# Sequence changes in an antibody Fv directed at a CRM domain-containing protein

The target was a CRM domain-containing protein from Methanosarcinaceae.

Target sequence: MEKEKLYQLRSDASKISPILNIGKNGVTETLIEELNKQIKANRLVKVKVLKSAEEGKDLKTIADELAEATRSTLIDVRGRTVVLYR

Starting Fv, numbered sequentially along each chain: VH: QVELVQSGAEVKKPGESLKISCKGSGYDENEYLIGWVRQAPGKGLEWMGIILIRYLAPRYSPSFQGQVTISADKSISTAYLQWSSLKASDTAMYYCATRGPGQSGLDYWGQGTLVTVSS VL: DIALTQPASVSGSPGQSITISCTGTSSDVGDLDGVSWYQQHPGKAPKLMIYDVSKRPSGVSNRFSGSKSGNTASLTISGLQAEDEADYYCSSLNKFTRIVVFGGGTKLTVL

Predicted structure:
Amino acid sequence: MEKEKLYQLRSDASKISPILNIGKNGVTETLIEELNKQIKANRLVKVKVLKSAEEGKDLKTIADELAEATRSTLIDVRGRTVVLYR
Amino acid sequence: QVELVQSGAEVKKPGESLKISCKGSGYDENEYLIGWVRQAPGKGLEWMGIILIRYLAPRYSPSFQGQVTISADKSISTAYLQWSSLKASDTAMYYCATRGPGQSGLDYWGQGTLVTVSS
Amino acid sequence: DIALTQPASVSGSPGQSITISCTGTSSDVGDLDGVSWYQQHPGKAPKLMIYDVSKRPSGVSNRFSGSKSGNTASLTISGLQAEDEADYYCSSLNKFTRIVVFGGGTKLTVL
């Protein structure tokens, strides 16, 4: 991914709100199904990762799993949010 | 102990279909991805793509998109690599390998499946 | 897409240290953050020697070390031994796109 495109997508992501939360149950098949629908519809999607979701995994590992499971590009991991693009 | 066992060598003719397998054990398949790597005779390693078996979510190298199908059967911890119509240029050793979450490396490798396509 | 350039061959004598380079040819962000190195003996599957630029898997000798500077990753083998004679591949996992690329490989000869 080119640097200019990455920074543009991060800029665009600053203007959107999280559409899904990841809580106690972590990353699930149902969550990935819904996330895929949202990414297909909006292309750029933000997800909030609640502190309860870090049971044995850190935020970076959760972000990598989300990107791999949805076949999307990881745009940003900031605070407790993850930004995906497809 | 992580193990990846691949299906046996194949001798095929151009235009035939083929599906080869990679059965894994000894790891949490919900956390690991299975990747496929090609090595033509006397040549280097080429990345083909991956699948996260838990979600049945394949991702392909641009060079192999539309050329092969990567799939899995979650119930038996098995990943597949499939051609609908083999070409002589598909002659190669095919490896499967695992990648754990949050890391860059392919840490466990299958023994390889030699595919020979000749007329 | 990044291209990874490795020397075709390197050589060294037993007991010496050698370094194999892996140079990226792309300005894409995230390409050299996920470098790994593989050793492949003839007729065998590759073996992971280094991941995440500089980390060694369990069971890999501390004679193998990895580093990067700028657009070049390096594998260094100290105390060279006959069994180190093999092909060596670098690989990059892009942090953002998750695209993987292999270098062309380097044949290491121990003289």

Every structure and binding outcome described here came from computation rather than experiment.

## Candidate 1: L:R98N

The first change put asparagine at L:R98 in CDR-L3 (L: and H: mark the binder's light and heavy chains, and target residues have no prefix). The arginine had rested against the helical residues D64 and E68, forming salt bridges with them. The change was predicted to hurt binding severely, and no reliable binding geometry emerged. A short, neutral amide probably could not replace a long cation beside these carboxylates. The starting design remained the parent sequence, meaning the best so far and the basis of the next candidate.

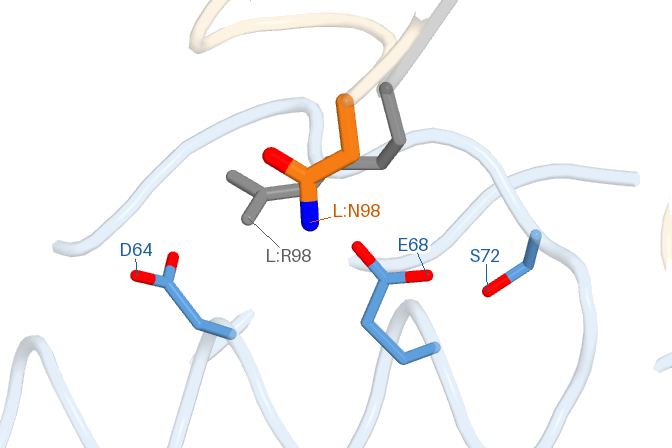
L:R98N is overlaid on the parent pose near D64, E68 and S72, with the old side chain gray, the new one orange and target residues blue. Only one of the repeated predictions is pictured each time, with dashes for its possible hydrogen bonds; a bond that most other predictions lack is treated as absent in the text.

## Candidate 2: H:Y55H

Histidine replaced H:Y55 of CDR-H2, which had packed against E29, I32, E65 and A69 and hydrogen-bonded to E65. Carrying H:Y55H, the binder was greatly impaired in predicted binding relative to the parent sequence. Its placement was uncertain, but the smaller, more polar ring may have covered I32 and A69 less well.

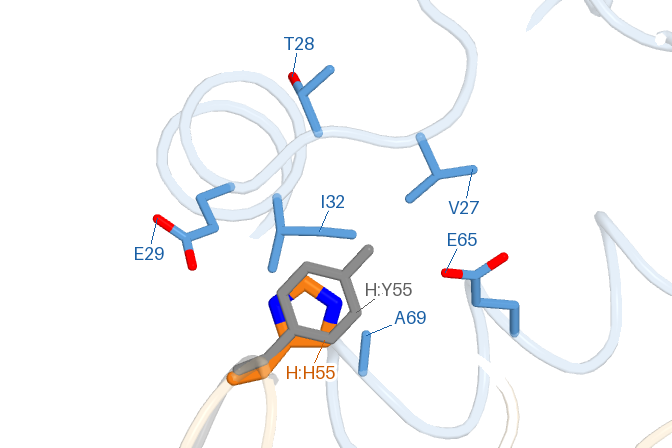
H:Y55H is overlaid on the parent pose among E29, I32, E65 and A69.

## Candidate 3: H:Y55N

The same tyrosine, lying between E29 and I32 on one side and E65 and A69 on the other, became asparagine. In terms of computed binding, H:Y55N was a large step backward from the parent sequence. No dependable contacts could be assigned. Histidine and asparagine can both form hydrogen bonds, so tyrosine's reach and broad aromatic surface were probably what they lacked.

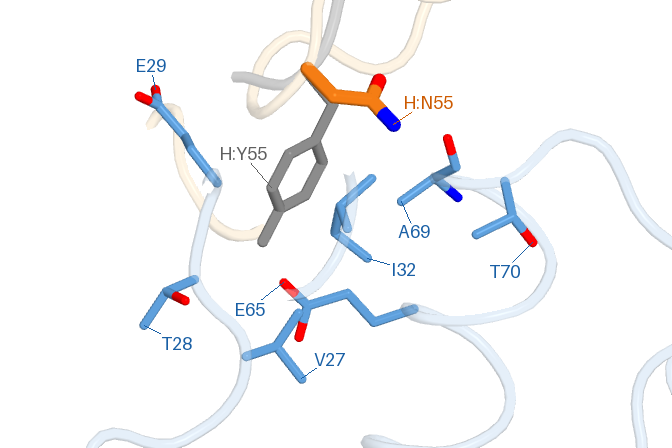
H:Y55N is superimposed on the parent pose near E29, I32, E65 and A69.

## Candidate 4: H:E31T/L:R98L

Threonine replaced H:E31 of CDR-H1, a salt-bridge partner of K57, while leucine replaced L:R98 beside D64 and E68. Predicted binding with H:E31T/L:R98L worsened sharply, and the complex was poorly defined. Leucine offers packing surface but no charge, which fitted a need for a cation at L:98, although the heavy-chain change may also have contributed.

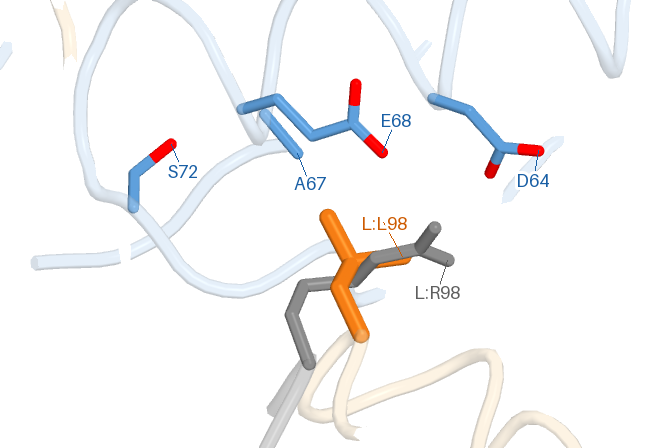
L:R98L is shown with D64, A67, E68 and S72.

## Candidate 5: H:Y55D/L:R98S

This candidate put aspartate at H:Y55, which had touched E29, I32, E65 and A69, and serine at L:R98, the partner of D64 and E68. In modelled binding, the variant was badly impaired. It had no well-supported position on the target. Aspartate plausibly brought negative charge toward glutamates while serine removed a favorable positive charge, but the pair could not show each one's share.

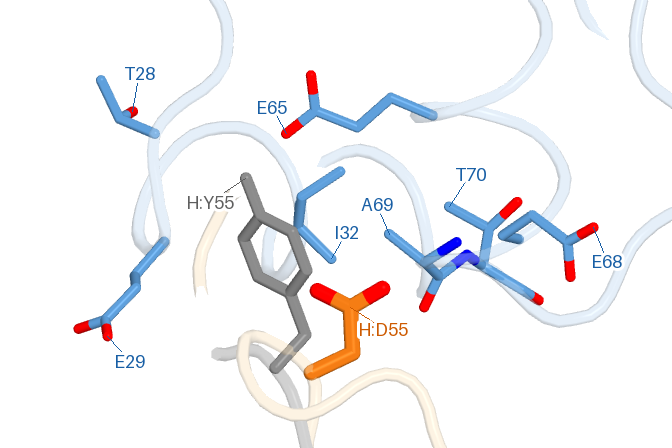
H:Y55D is overlaid on the parent pose near E29, I32, E65, E68 and A69.

## Candidate 6: L:N94Y

Tyrosine replaced L:N94, a CDR-L3 residue with no persistent target contact. The L:N94Y change was predicted to hurt binding greatly. No trustworthy pose resulted, and direct contacts did not explain the loss. The bulky ring may have disturbed the loop that presented L:F96 and L:R98.

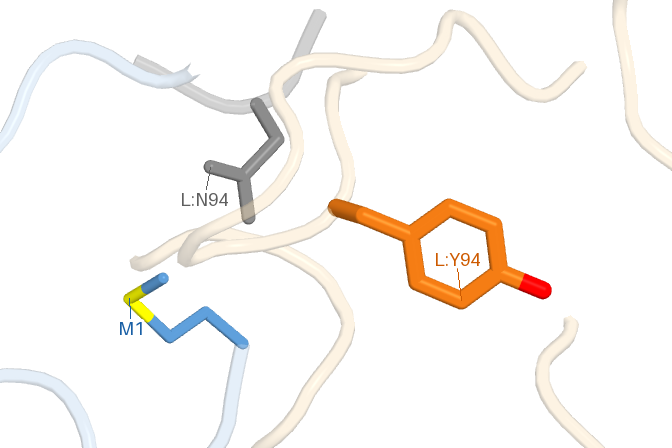
L:N94Y is superimposed on the parent pose, with the target's M1 drawn.

## Candidate 7: H:E31Y/H:G102S

H:E31, which had paired with K57, became tyrosine, and H:G102 of CDR-H3, which had grazed K60, T61 and D64, became serine. Carrying both changes, the binder was impaired in computed binding relative to the parent sequence. Its contacts were uncertain. Lost charge pairing, added bulk or reduced backbone freedom could each have been responsible.

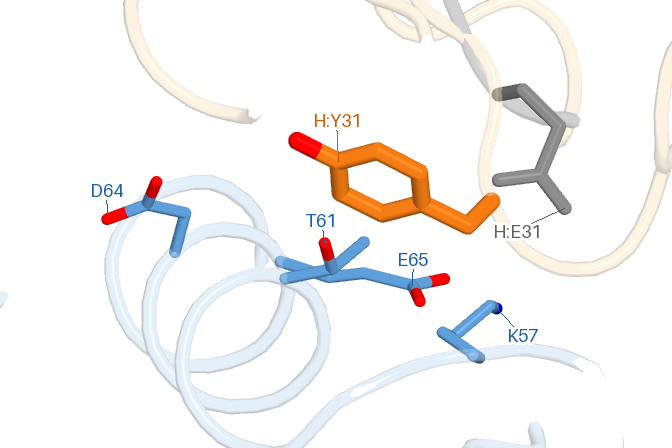
H:E31Y is shown with K57, T61, D64 and E65.

## Candidate 8: L:R98S

Serine again replaced the arginine that had bridged to D64 and E68, this time as the only change. In terms of predicted binding, L:R98S was a major step backward from the parent sequence. The Fv could not be placed reliably. Together with L:R98N, this suggested that a small polar group could not stand in for arginine's charge and length.

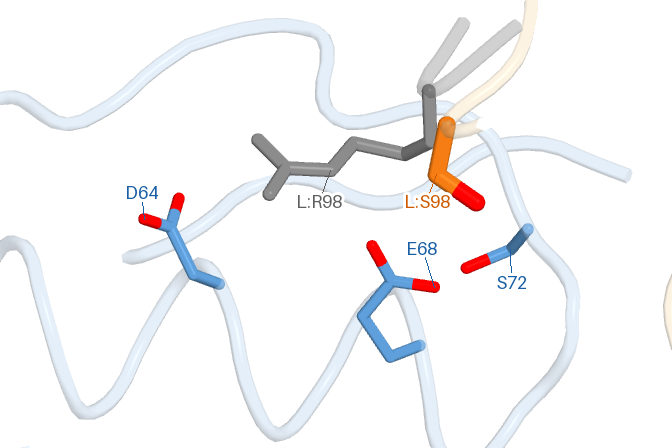
L:R98S is overlaid on the parent pose beside D64, E68 and S72.

## Candidate 9: L:K95I

Isoleucine replaced L:K95 of CDR-L3, which had only brushed L74. Modelled binding with L:K95I worsened greatly, leaving no convincing arrangement of the complex. So light a contact did not account for the result. A β-branched residue may have distorted the neighboring L:F96, whose backbone had hydrogen-bonded to that of L74 in a target strand.

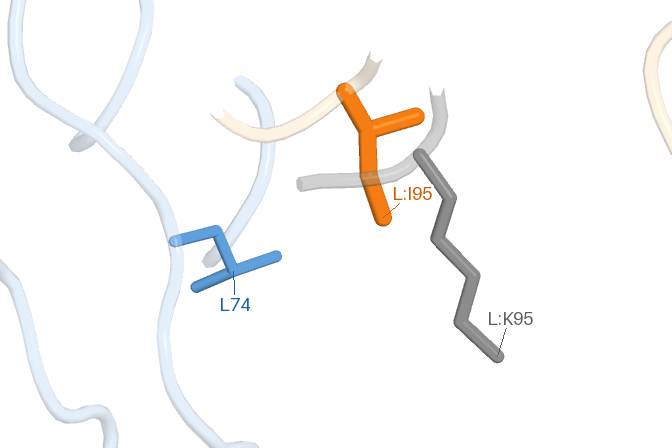
L:K95I is superimposed on the parent pose beside L74.

## Candidate 10: H:R54Y

Tyrosine replaced H:R54 of CDR-H2, which had formed a hydrogen bond to the V27 backbone and a salt bridge with E65. In predicted binding, the variant was essentially unchanged. The new ring lay against E29, while H:Y55 lost its packing with E65. The added contact may have offset the losses, and the parent sequence was retained.

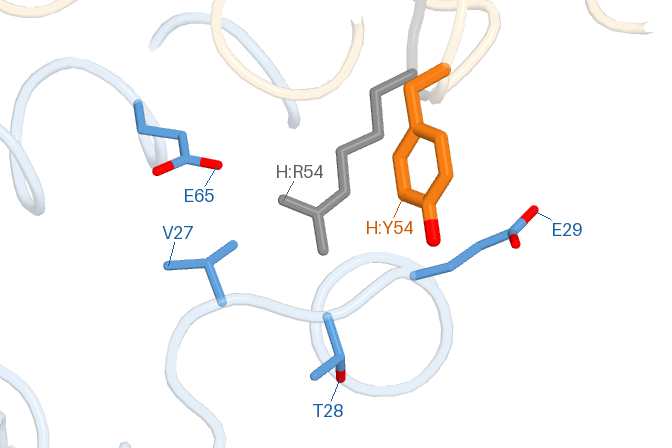
H:R54Y is shown with V27, T28, E29 and E65.

## Candidate 11: H:E31Y/H:A57S

Tyrosine at H:E31, the partner of K57, was combined with serine at H:A57, a CDR-H2 residue that had packed against A69. The paired change was predicted to hurt binding severely, and the binding geometry was unresolved. A hydroxyl may have suited the small nonpolar contact poorly, but neither change was examined alone.

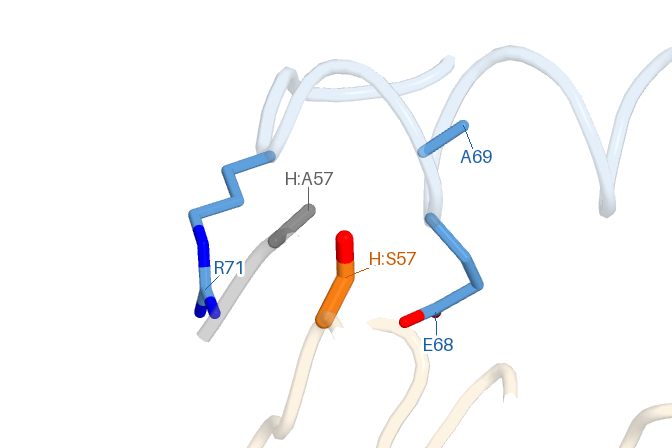
H:A57S is shown with E68, A69 and R71.

## Candidate 12: H:G102R

Arginine replaced H:G102, which had made only glancing contact with K60, T61 and D64. Carrying H:G102R, the binder was about level with the parent sequence in computed binding. The arginine merely skimmed D58 and T61, and L:T97 lost its packing against M1. Added positive charge apparently offered little without a salt bridge, and the change was not kept.

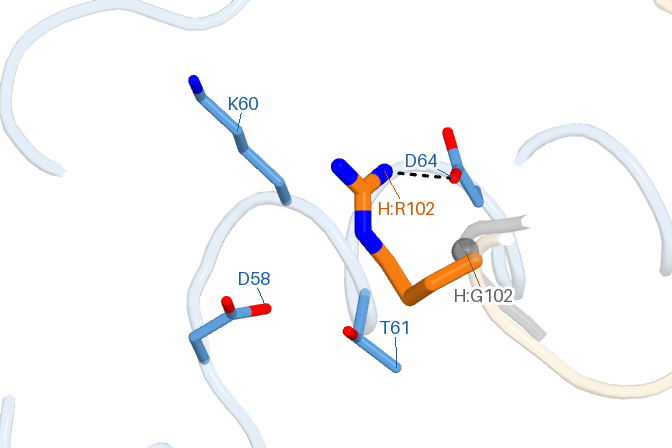
H:G102R is shown with D58, K60, T61 and D64.

## Candidate 13: H:P58T

Threonine replaced H:P58 of CDR-H2, which had lightly touched R71 in a target loop. In terms of predicted binding, H:P58T was a large improvement over the parent sequence. Threonine touched R71 just as lightly, and H:Y55 lost its hydrogen bond and packing with E65, so the contacts did not explain the gain. Removing proline's backbone constraint may have let the flanking H:A57 and H:R59 settle more favorably. This candidate became the parent sequence.

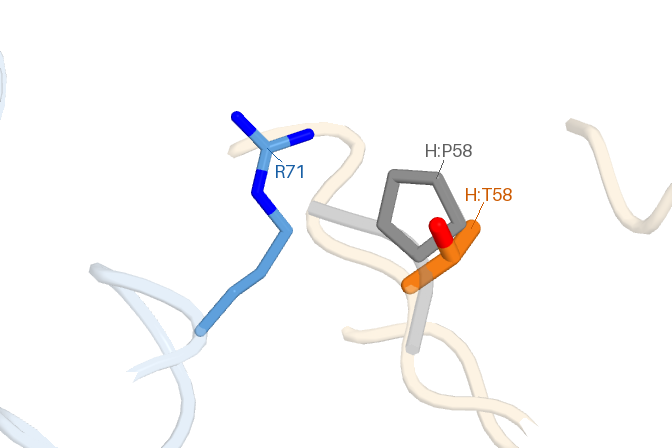
H:P58T is shown beside R71.

## Candidate 14: H:R59H/L:R98L

Histidine replaced H:R59 of CDR-H2, and leucine replaced L:R98, the partner of D64 and E68. In the new parent sequence, H:R59 had hydrogen-bonded to the backbones of A67 and S72, formed a salt bridge with E68 and lain against R71. Computed binding with H:R59H/L:R98L worsened drastically, and no credible pose remained. Withdrawing positive charge around E68 was a likely cause, although the separate cost of H:R59H was unknown.

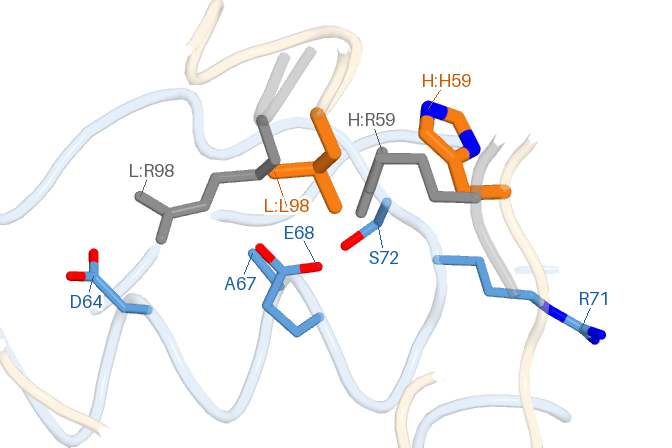
H:R59H/L:R98L is overlaid on the parent pose with D64, A67, E68, R71 and S72.

## Candidate 15: L:F96Y

Tyrosine replaced L:F96 of CDR-L3, which had packed against the target's L6 and shared a backbone hydrogen bond with L74. In modelled binding, the variant was improved. Tyrosine preserved those interactions and added a hydrogen bond to R10, while L:D28 gained packing against M1. The hydroxyl probably helped by reaching a polar partner without sacrificing the ring's fit. L:F96Y joined H:P58T in the parent sequence.

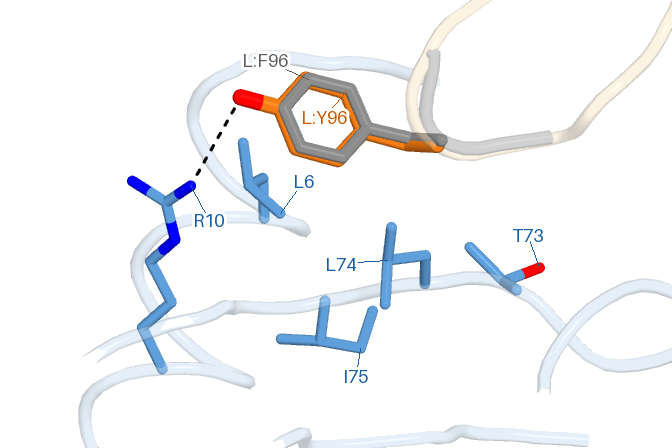
L:F96Y is shown with L6, R10, T73, L74 and I75.

## Candidate 16: H:G100R/H:P101L

In CDR-H3, arginine replaced H:G100, which had made no lasting target contact, and leucine replaced H:P101, which had grazed T61. The paired change was predicted to help binding. H:L101 packed against D64 and E65, whereas H:R100 only brushed D64. Elsewhere, H:R99 gained a salt bridge with D64, and H:Y55 recovered its hydrogen bond and packing with E65. The salt bridge from H:E31 to K57 was lost, as was the packing of L:R98 against D64. The loop may have adapted more closely to the acidic helix, but neither change could be credited alone. Both were kept.

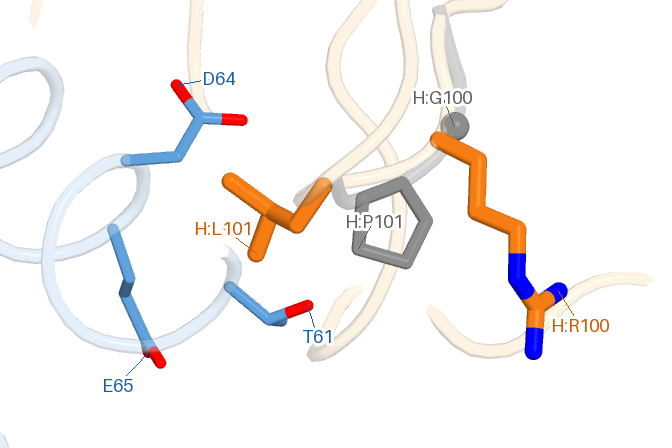
H:G100R/H:P101L is shown with T61, D64 and E65.

## The design carrying H:P58T/H:G100R/H:P101L/L:F96Y

Candidate 16 was the best design overall, with a confidently modelled interface and far better predicted binding than the starting Fv.

Final sequence: VH: QVELVQSGAEVKKPGESLKISCKGSGYDENEYLIGWVRQAPGKGLEWMGIILIRYLATRYSPSFQGQVTISADKSISTAYLQWSSLKASDTAMYYCATRRLGQSGLDYWGQGTLVTVSS VL: DIALTQPASVSGSPGQSITISCTGTSSDVGDLDGVSWYQQHPGKAPKLMIYDVSKRPSGVSNRFSGSKSGNTASLTISGLQAEDEADYYCSSLNKYTRIVVFGGGTKLTVL

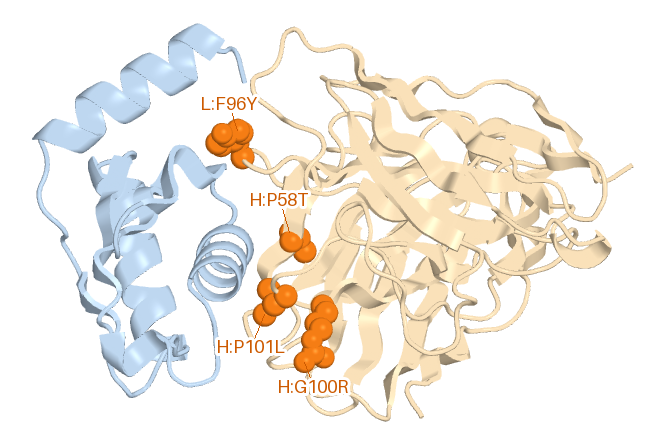
The whole final complex is shown with the target pale blue, the binder pale orange and the side chains that differ from the start as orange spheres.

## What the predictions favored

The predictions favored long, positively charged side chains placed to pair with D64 and E68. The evidence was strongest for L:R98, since every candidate lacking it fared far worse. H:R59 and H:R99 also formed salt bridges in this acidic patch, although their individual contributions were not isolated.

Tyrosine was favored at H:55, where it covered E29, I32, E65 and A69, and at L:96, where it combined packing against L6 with hydrogen bonds to R10 and the L74 backbone. Around these contacts, the models preferred threonine to proline at H:58, and arginine and leucine together at H:100 and H:101. H:54 tolerated tyrosine and H:102 tolerated arginine, without clear benefit.

The predictions argued against neutral replacements for L:R98, smaller polar or acidic residues at H:55, and the bulky or branched changes L:N94Y and L:K95I. Those CDR-L3 changes were costly despite little or no original contact, suggesting that a binder for this target needed to preserve the shape of its contact loops as well as their charges and aromatic rings.